Target: STAS/SEC14 domain-containing protein, a bacterial protein, with the sequence MKYKLSFCEIEQLTDNIFEATINEGAVIDRKCAEEAQIFWHDLRKEPYELLVNNKNQFSYSFMGSQKIGEHSLERKTAVLVDNPISKDQMATVLELKKLYGNAKNRKVFQDRDKALKWLKTS
Starting binder: a 68-residue minibinder, with the sequence MKKEKIIIKLVKVMLINDKRYLKRQGISEEEKKKKLKRHYPNYRKEVKDFLDDDELAQLDRIFEEILQ

Every structure and every change in binding described here comes from a computational model of the complex, not from a laboratory measurement.

Q: Could you kindly advise me whether Y21Q weakens or strengthens the grip of this binder on the target?

A: Neither; the predicted grip is essentially unchanged, so the incumbent stays as it is. Tyr21 sits on the binder's first helix, against Glu24 and Gly25 of the target. Gln21 hydrogen-bonds to target Glu24 and to the backbone of target Gln57, whose side chain it also touches. The new polar contacts probably do no more than make up for the lost aromatic ring.

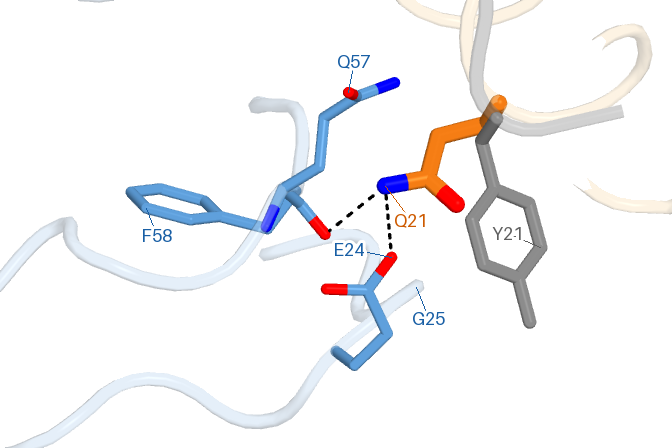
Y21Q beside target residues Glu24, Gly25, Gln57 and Phe58, with the old side chain in gray, the new one in orange and the target in blue. The close-ups each come from a single predicted structure, whose polar contacts are dashed; the text counts only contacts that most of the models share.

Q: quick q: does E46W make the binder bind the target better?

A: No, it is predicted to bind worse, and the incumbent stays. Glu46, on the binder's second helix, hydrogen-bonds to target Ser61 and to the backbone of target Phe62 and Met63, and lies against both of those residues. With Trp46 the model finds no arrangement it trusts, so there are no new contacts to read. A likely reason is that tryptophan, bulky and uncharged, cannot stand in for a small acid that makes several hydrogen bonds.

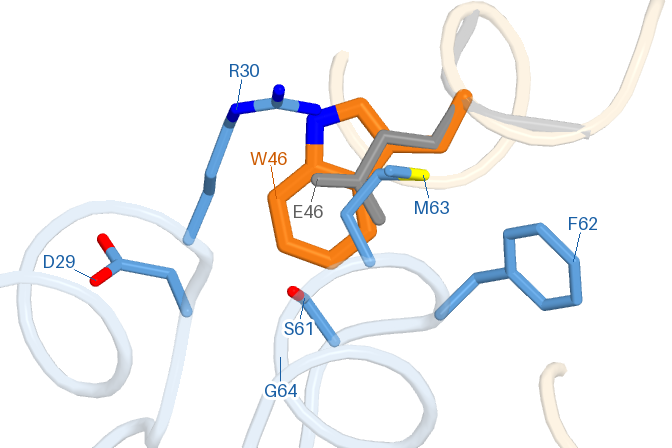
E46W laid onto the earlier design's pose, near target residues Ser61, Phe62 and Met63.

Q: True or false: the Y21F variant binds the target less tightly than the running best does.

A: False; binding is predicted to be roughly equal, and the incumbent stays. This substitution removes only the hydroxyl group from the binder's Tyr21. Phe21 rests against the same two target residues, Glu24 and Gly25. The hydroxyl makes no hydrogen bond to the target in the incumbent, which probably explains why losing it costs so little.

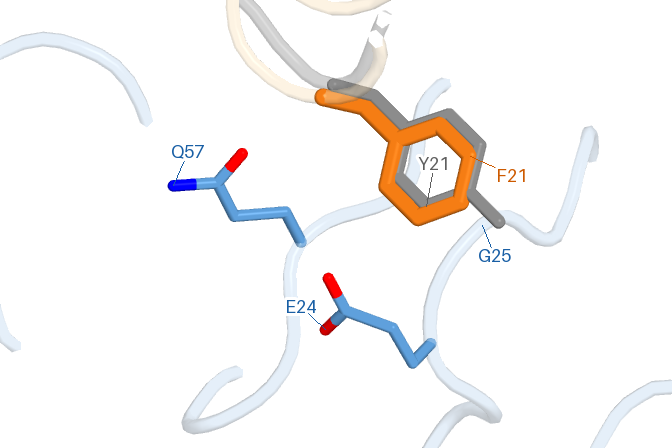
Y21F beside target residues Glu24, Gly25 and Gln57.

Q: I was wondering whether you might tell me if the Y21S change makes this binder a weaker binder of the target.

A: Not weaker, just equivalent, according to the model; the incumbent stays. Ser21 is far smaller than the tyrosine it replaces on the binder. It hydrogen-bonds to target Glu24 and to the backbone of target Gly25, and it touches target Gln57. As with glutamine, the likely story is a trade, with polar contacts gained and aromatic surface lost.

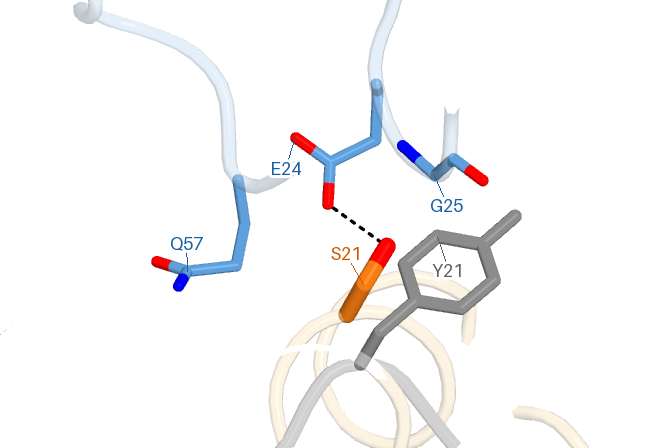
Y21S beside target residues Glu24, Gly25 and Gln57.

Q: Could you kindly advise me whether I6T weakens or strengthens the grip of this binder on the target?

A: Strengthens it, the model predicts, and I6T is carried forward into the new incumbent. Ile6 is on the first helix of the binder, against target Glu95, Leu96 and Leu99. Thr6 keeps the first two contacts, adds a hydrogen bond to Glu95 and gives up Leu99, which the binder's Lys2 now touches instead. The gain plausibly comes from threonine offering a polar group to a charged neighbor that isoleucine could only sit against.

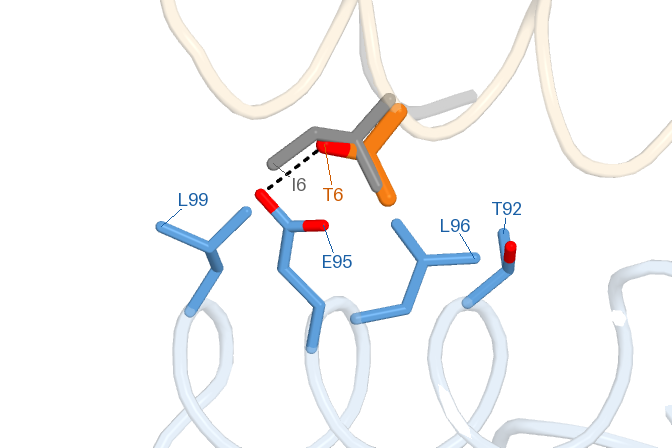
I6T beside target residues Thr92, Glu95, Leu96 and Leu99.

Q: quick q: does Y21M make the binder bind the target better?

A: Yes, predicted binding goes up, and by a large margin, so Y21M joins I6T in the incumbent. Met21 leaves target Glu24 and Gly25 and settles against target Gln57, Phe58 and Ser59. Other contacts shift too: the binder's Lys9 trades its salt bridge with target Asp88 for one with target Glu95, and binder residues Ile7 and Leu10 pick up target Leu96 and Val93 respectively. A flexible, nonpolar side chain probably suits the surface around Phe58 better than a rigid ring, though the wider shift may share in the gain.

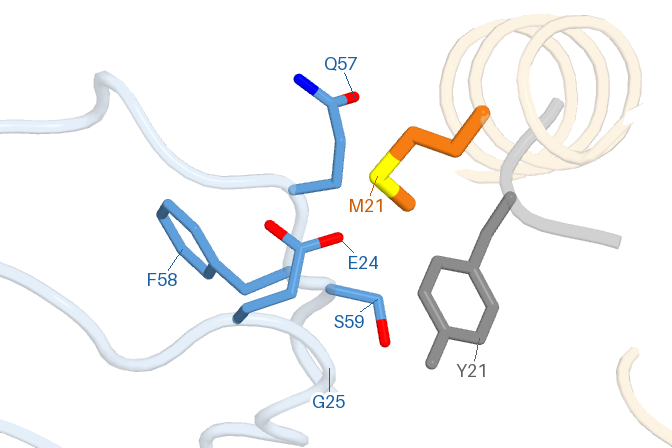
Y21M beside target residues Glu24, Gly25, Gln57, Phe58 and Ser59.

Q: True or false: the H39K variant binds the target less tightly than the running best does.

A: False; it is predicted to bind more tightly, and H39K is carried forward with I6T and Y21M. His39, on the binder's second helix, has no steady contact with the target. Lys39 forms a hydrogen bond to target Ser59. The longer side chain likely helps by turning an idle position into a working one.

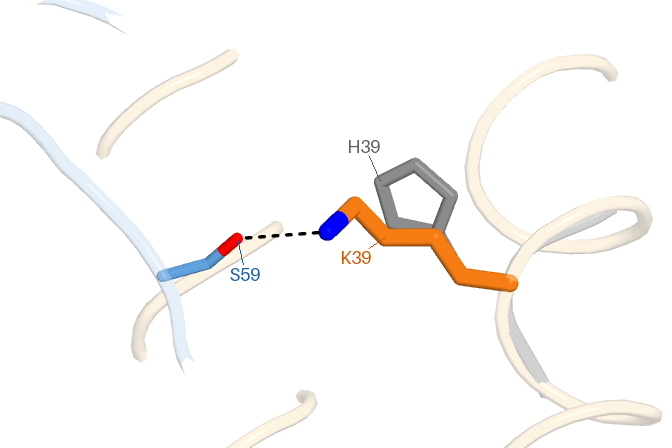
H39K beside target residue Ser59.

Q: I was wondering whether you might tell me if the M14Q change makes this binder a weaker binder of the target.

A: Yes, a weaker binder, and by a large margin in the model's prediction; the incumbent stays. Met14 lies mid-helix on the binder, against target Phe62 and Gln89. Gln14 loses both and touches target Ser61 instead, while the binder's Lys9 goes back from target Glu95 to Asp88. Glutamine is about as long as methionine but polar, so it is probably a poor partner for the aromatic ring of Phe62.

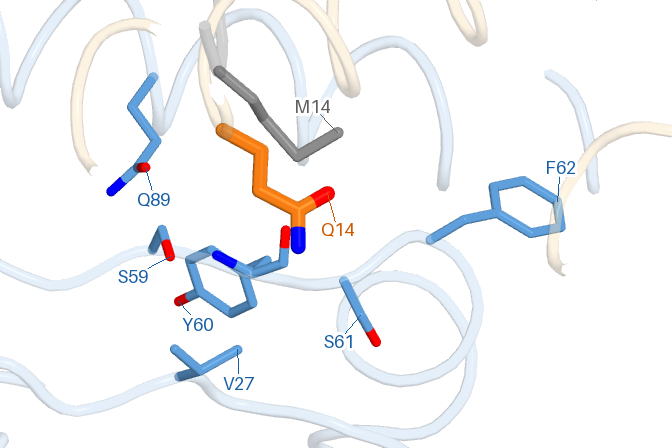
M14Q beside target residues Ser59, Tyr60, Ser61, Phe62 and Gln89.

Q: Could you kindly advise me whether I16L weakens or strengthens the grip of this binder on the target?

A: Neither; the predicted grip is essentially unchanged, and the incumbent stays. Ile16, on the binder's first helix, rests against target Ile85. Leu16 has the same size and greasiness but makes only a marginal contact there. Since so little changes in the prediction, this contact probably contributes only modestly.

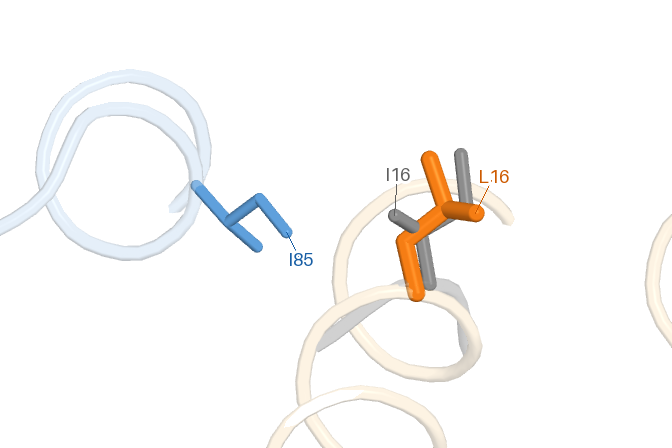
I16L beside target residue Ile85.

Q: quick q: does K9P make the binder bind the target better?

A: No, it is predicted to bind far worse, and the incumbent stays. The binder's Lys9 touches target Thr92 and forms a salt bridge with target Glu95. With Pro9 the model has no arrangement of the complex it trusts. Proline is a poor fit inside a helix, so the damage may well be to the helix itself as much as to the lost charge.

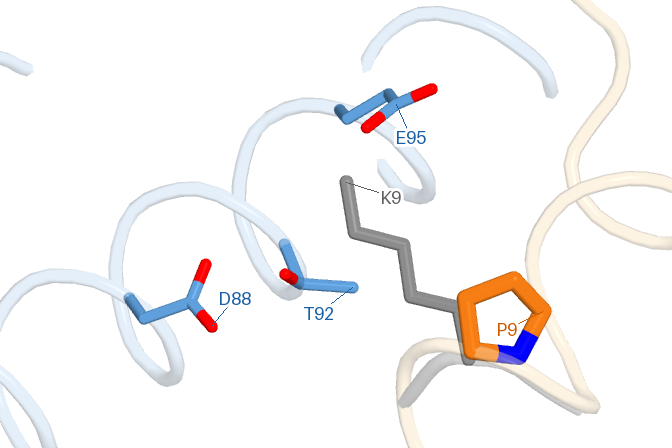
K9P laid onto the earlier design's pose, near target residues Asp88, Thr92 and Glu95.

Q: True or false: the E46R variant binds the target less tightly than the running best does.

A: True, it is predicted to bind much less tightly, and the incumbent stays. In the incumbent, the binder's Glu46 hydrogen-bonds to the backbone of target Phe62 and Met63 and lies against both. With Arg46 no dependable pose emerges. Arginine swaps the negative charge for a positive one, which probably rules out the interactions the acid makes here.

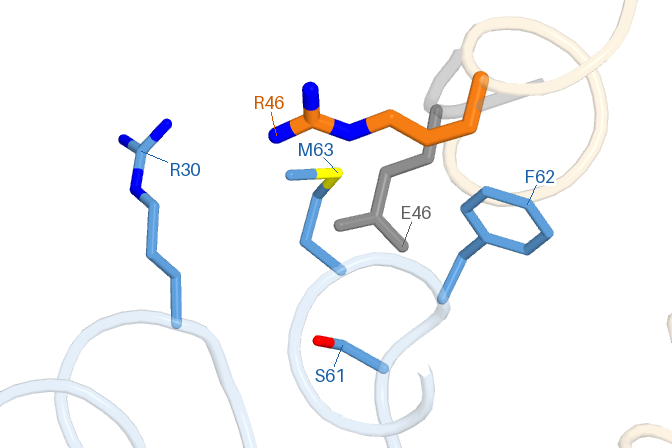
E46R beside target residues Arg30, Ser61, Phe62 and Met63.

Q: I was wondering whether you might tell me if the V13H change makes this binder a weaker binder of the target.

A: Yes, a much weaker binder, by the model's estimate; the incumbent stays. Val13, on the binder's first helix, sits against target Gln89 and Thr92. His13 keeps Gln89, loses Thr92 and gains a hydrogen bond to target Asp88. Meanwhile the binder's Lys9 loses its salt bridge with Glu95, and Ile7 loses Leu96. Histidine is larger and more polar than valine, so it probably disturbs a snug spot, and one new hydrogen bond does not pay for that.

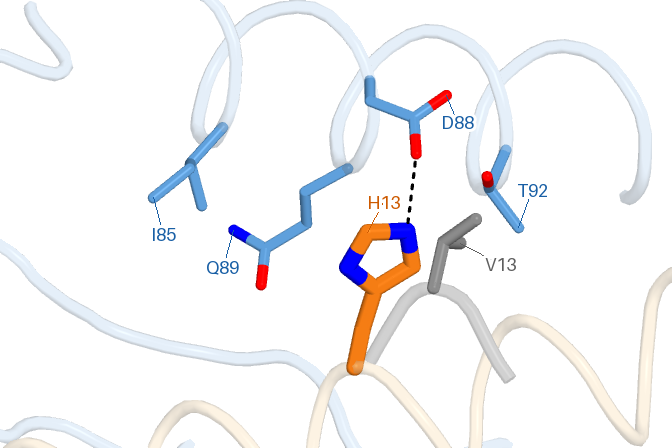
V13H beside target residues Ile85, Asp88, Gln89 and Thr92.

Q: Could you kindly advise me whether K9R weakens or strengthens the grip of this binder on the target?

A: Neither; the model predicts an essentially unchanged grip, and the incumbent stays. Arg9 does what the binder's Lys9 did, touching target Thr92 and forming a salt bridge with target Glu95. Both side chains are long and positively charged, which likely makes them interchangeable here.

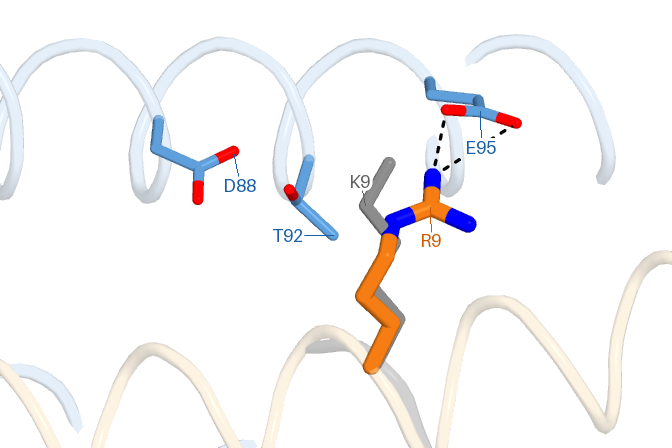
K9R beside target residues Asp88, Thr92 and Glu95.

Q: quick q: does N17L make the binder bind the target better?

A: No, it is predicted to bind far worse, and the incumbent stays. Asn17, on the binder's first helix, touches target Ile85 and Gln89, and Leu17 touches the same two. Nearby, the binder's Met14 loses Gln89 and Lys9 moves from Glu95 to Asp88. Those shifts look too small to account for so large a drop, so the contacts leave this result unexplained.

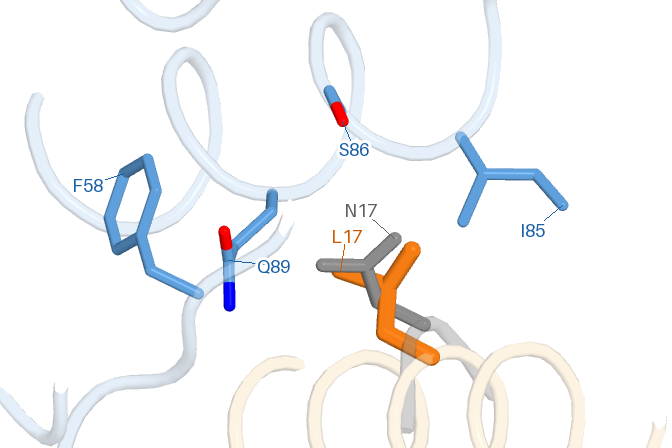
N17L beside target residues Phe58, Ile85, Ser86 and Gln89.

Q: True or false: the K9A variant binds the target less tightly than the running best does.

A: False; binding is predicted to be roughly equal, and the incumbent stays. Ala9 has no charge and little reach, so the salt bridge with target Glu95 disappears and only a faint contact with target Thr92 remains. The binder's Thr6 also loses its hydrogen bond to Glu95. The salt bridge therefore probably adds little overall, perhaps because it lies at an exposed surface.

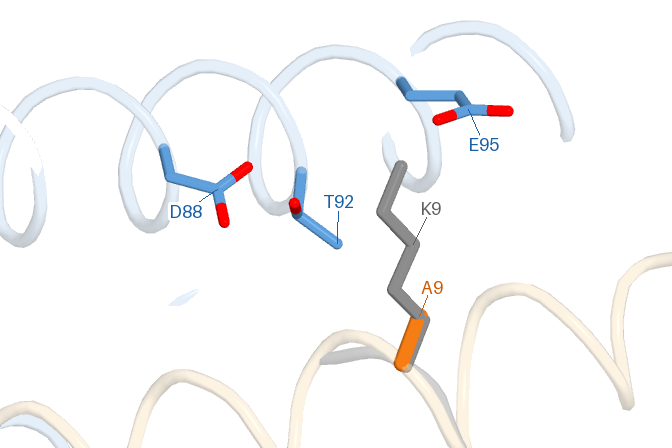
K9A beside target residues Asp88, Thr92 and Glu95.

Q: I was wondering whether you might tell me if the M14V change makes this binder a weaker binder of the target.

A: Yes, a weaker binder, the model predicts, and the incumbent stays. Val14 loses target Phe62 and Gln89 and rests against target Tyr60 instead. The binder's Asn17 gains hydrogen bonds to Ser59 and to the backbone of Phe58, but they do not rescue the design. Valine is nonpolar like methionine but shorter, so it probably cannot cover the same surface.

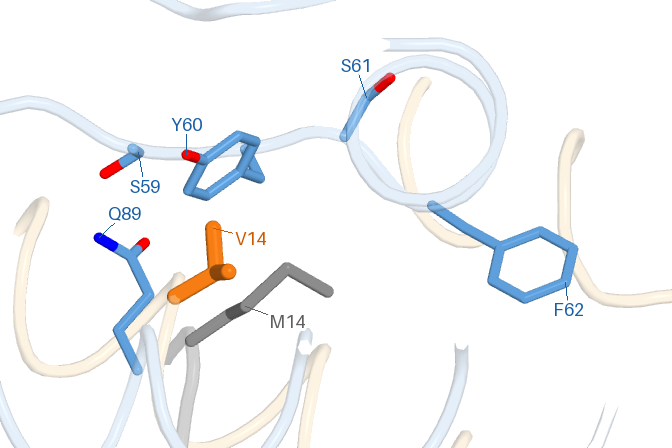
M14V beside target residues Ser59, Tyr60, Ser61, Phe62 and Gln89.

The best design carries I6T/Y21M/H39K and is predicted to bind far better than the starting binder: MKKEKTIIKLVKVMLINDKRMLKRQGISEEEKKKKLKRKYPNYRKEVKDFLDDDELAQLDRIFEEILQ

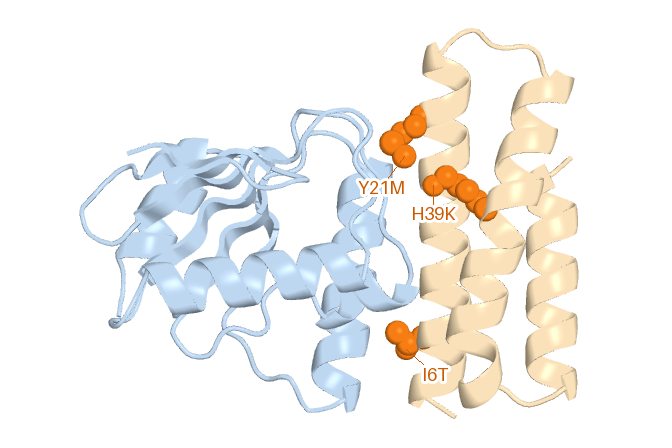
The whole final complex, with the target in pale blue, the binder in pale orange and the three changed side chains as orange spheres.

What does this target want from a binder? The predictions favor a first helix with a nonpolar face, laid along target Phe62, Ile85, Gln89, Thr92 and Leu96. Position 14 wants a long, nonpolar side chain: both the polar glutamine and the shorter valine lose ground. Position 13 favors a small, nonpolar residue over histidine, and position 17 favors asparagine over leucine, for reasons the contacts do not show.

Position 21 favors methionine, which reaches Gln57, Phe58 and Ser59. Tyrosine, phenylalanine, glutamine and serine come out level with one another, though they were compared before I6T was in place. Threonine at position 6 suits Glu95, and lysine at position 39 suits Ser59.

On the second helix, position 46 appears to need its glutamate, beside the backbone of Phe62 and Met63; avoid a bulky aromatic or a positive charge there. Position 9 is forgiving, since lysine, arginine and alanine are predicted to be equivalent, but proline should be kept out. Position 16 accepts isoleucine or leucine.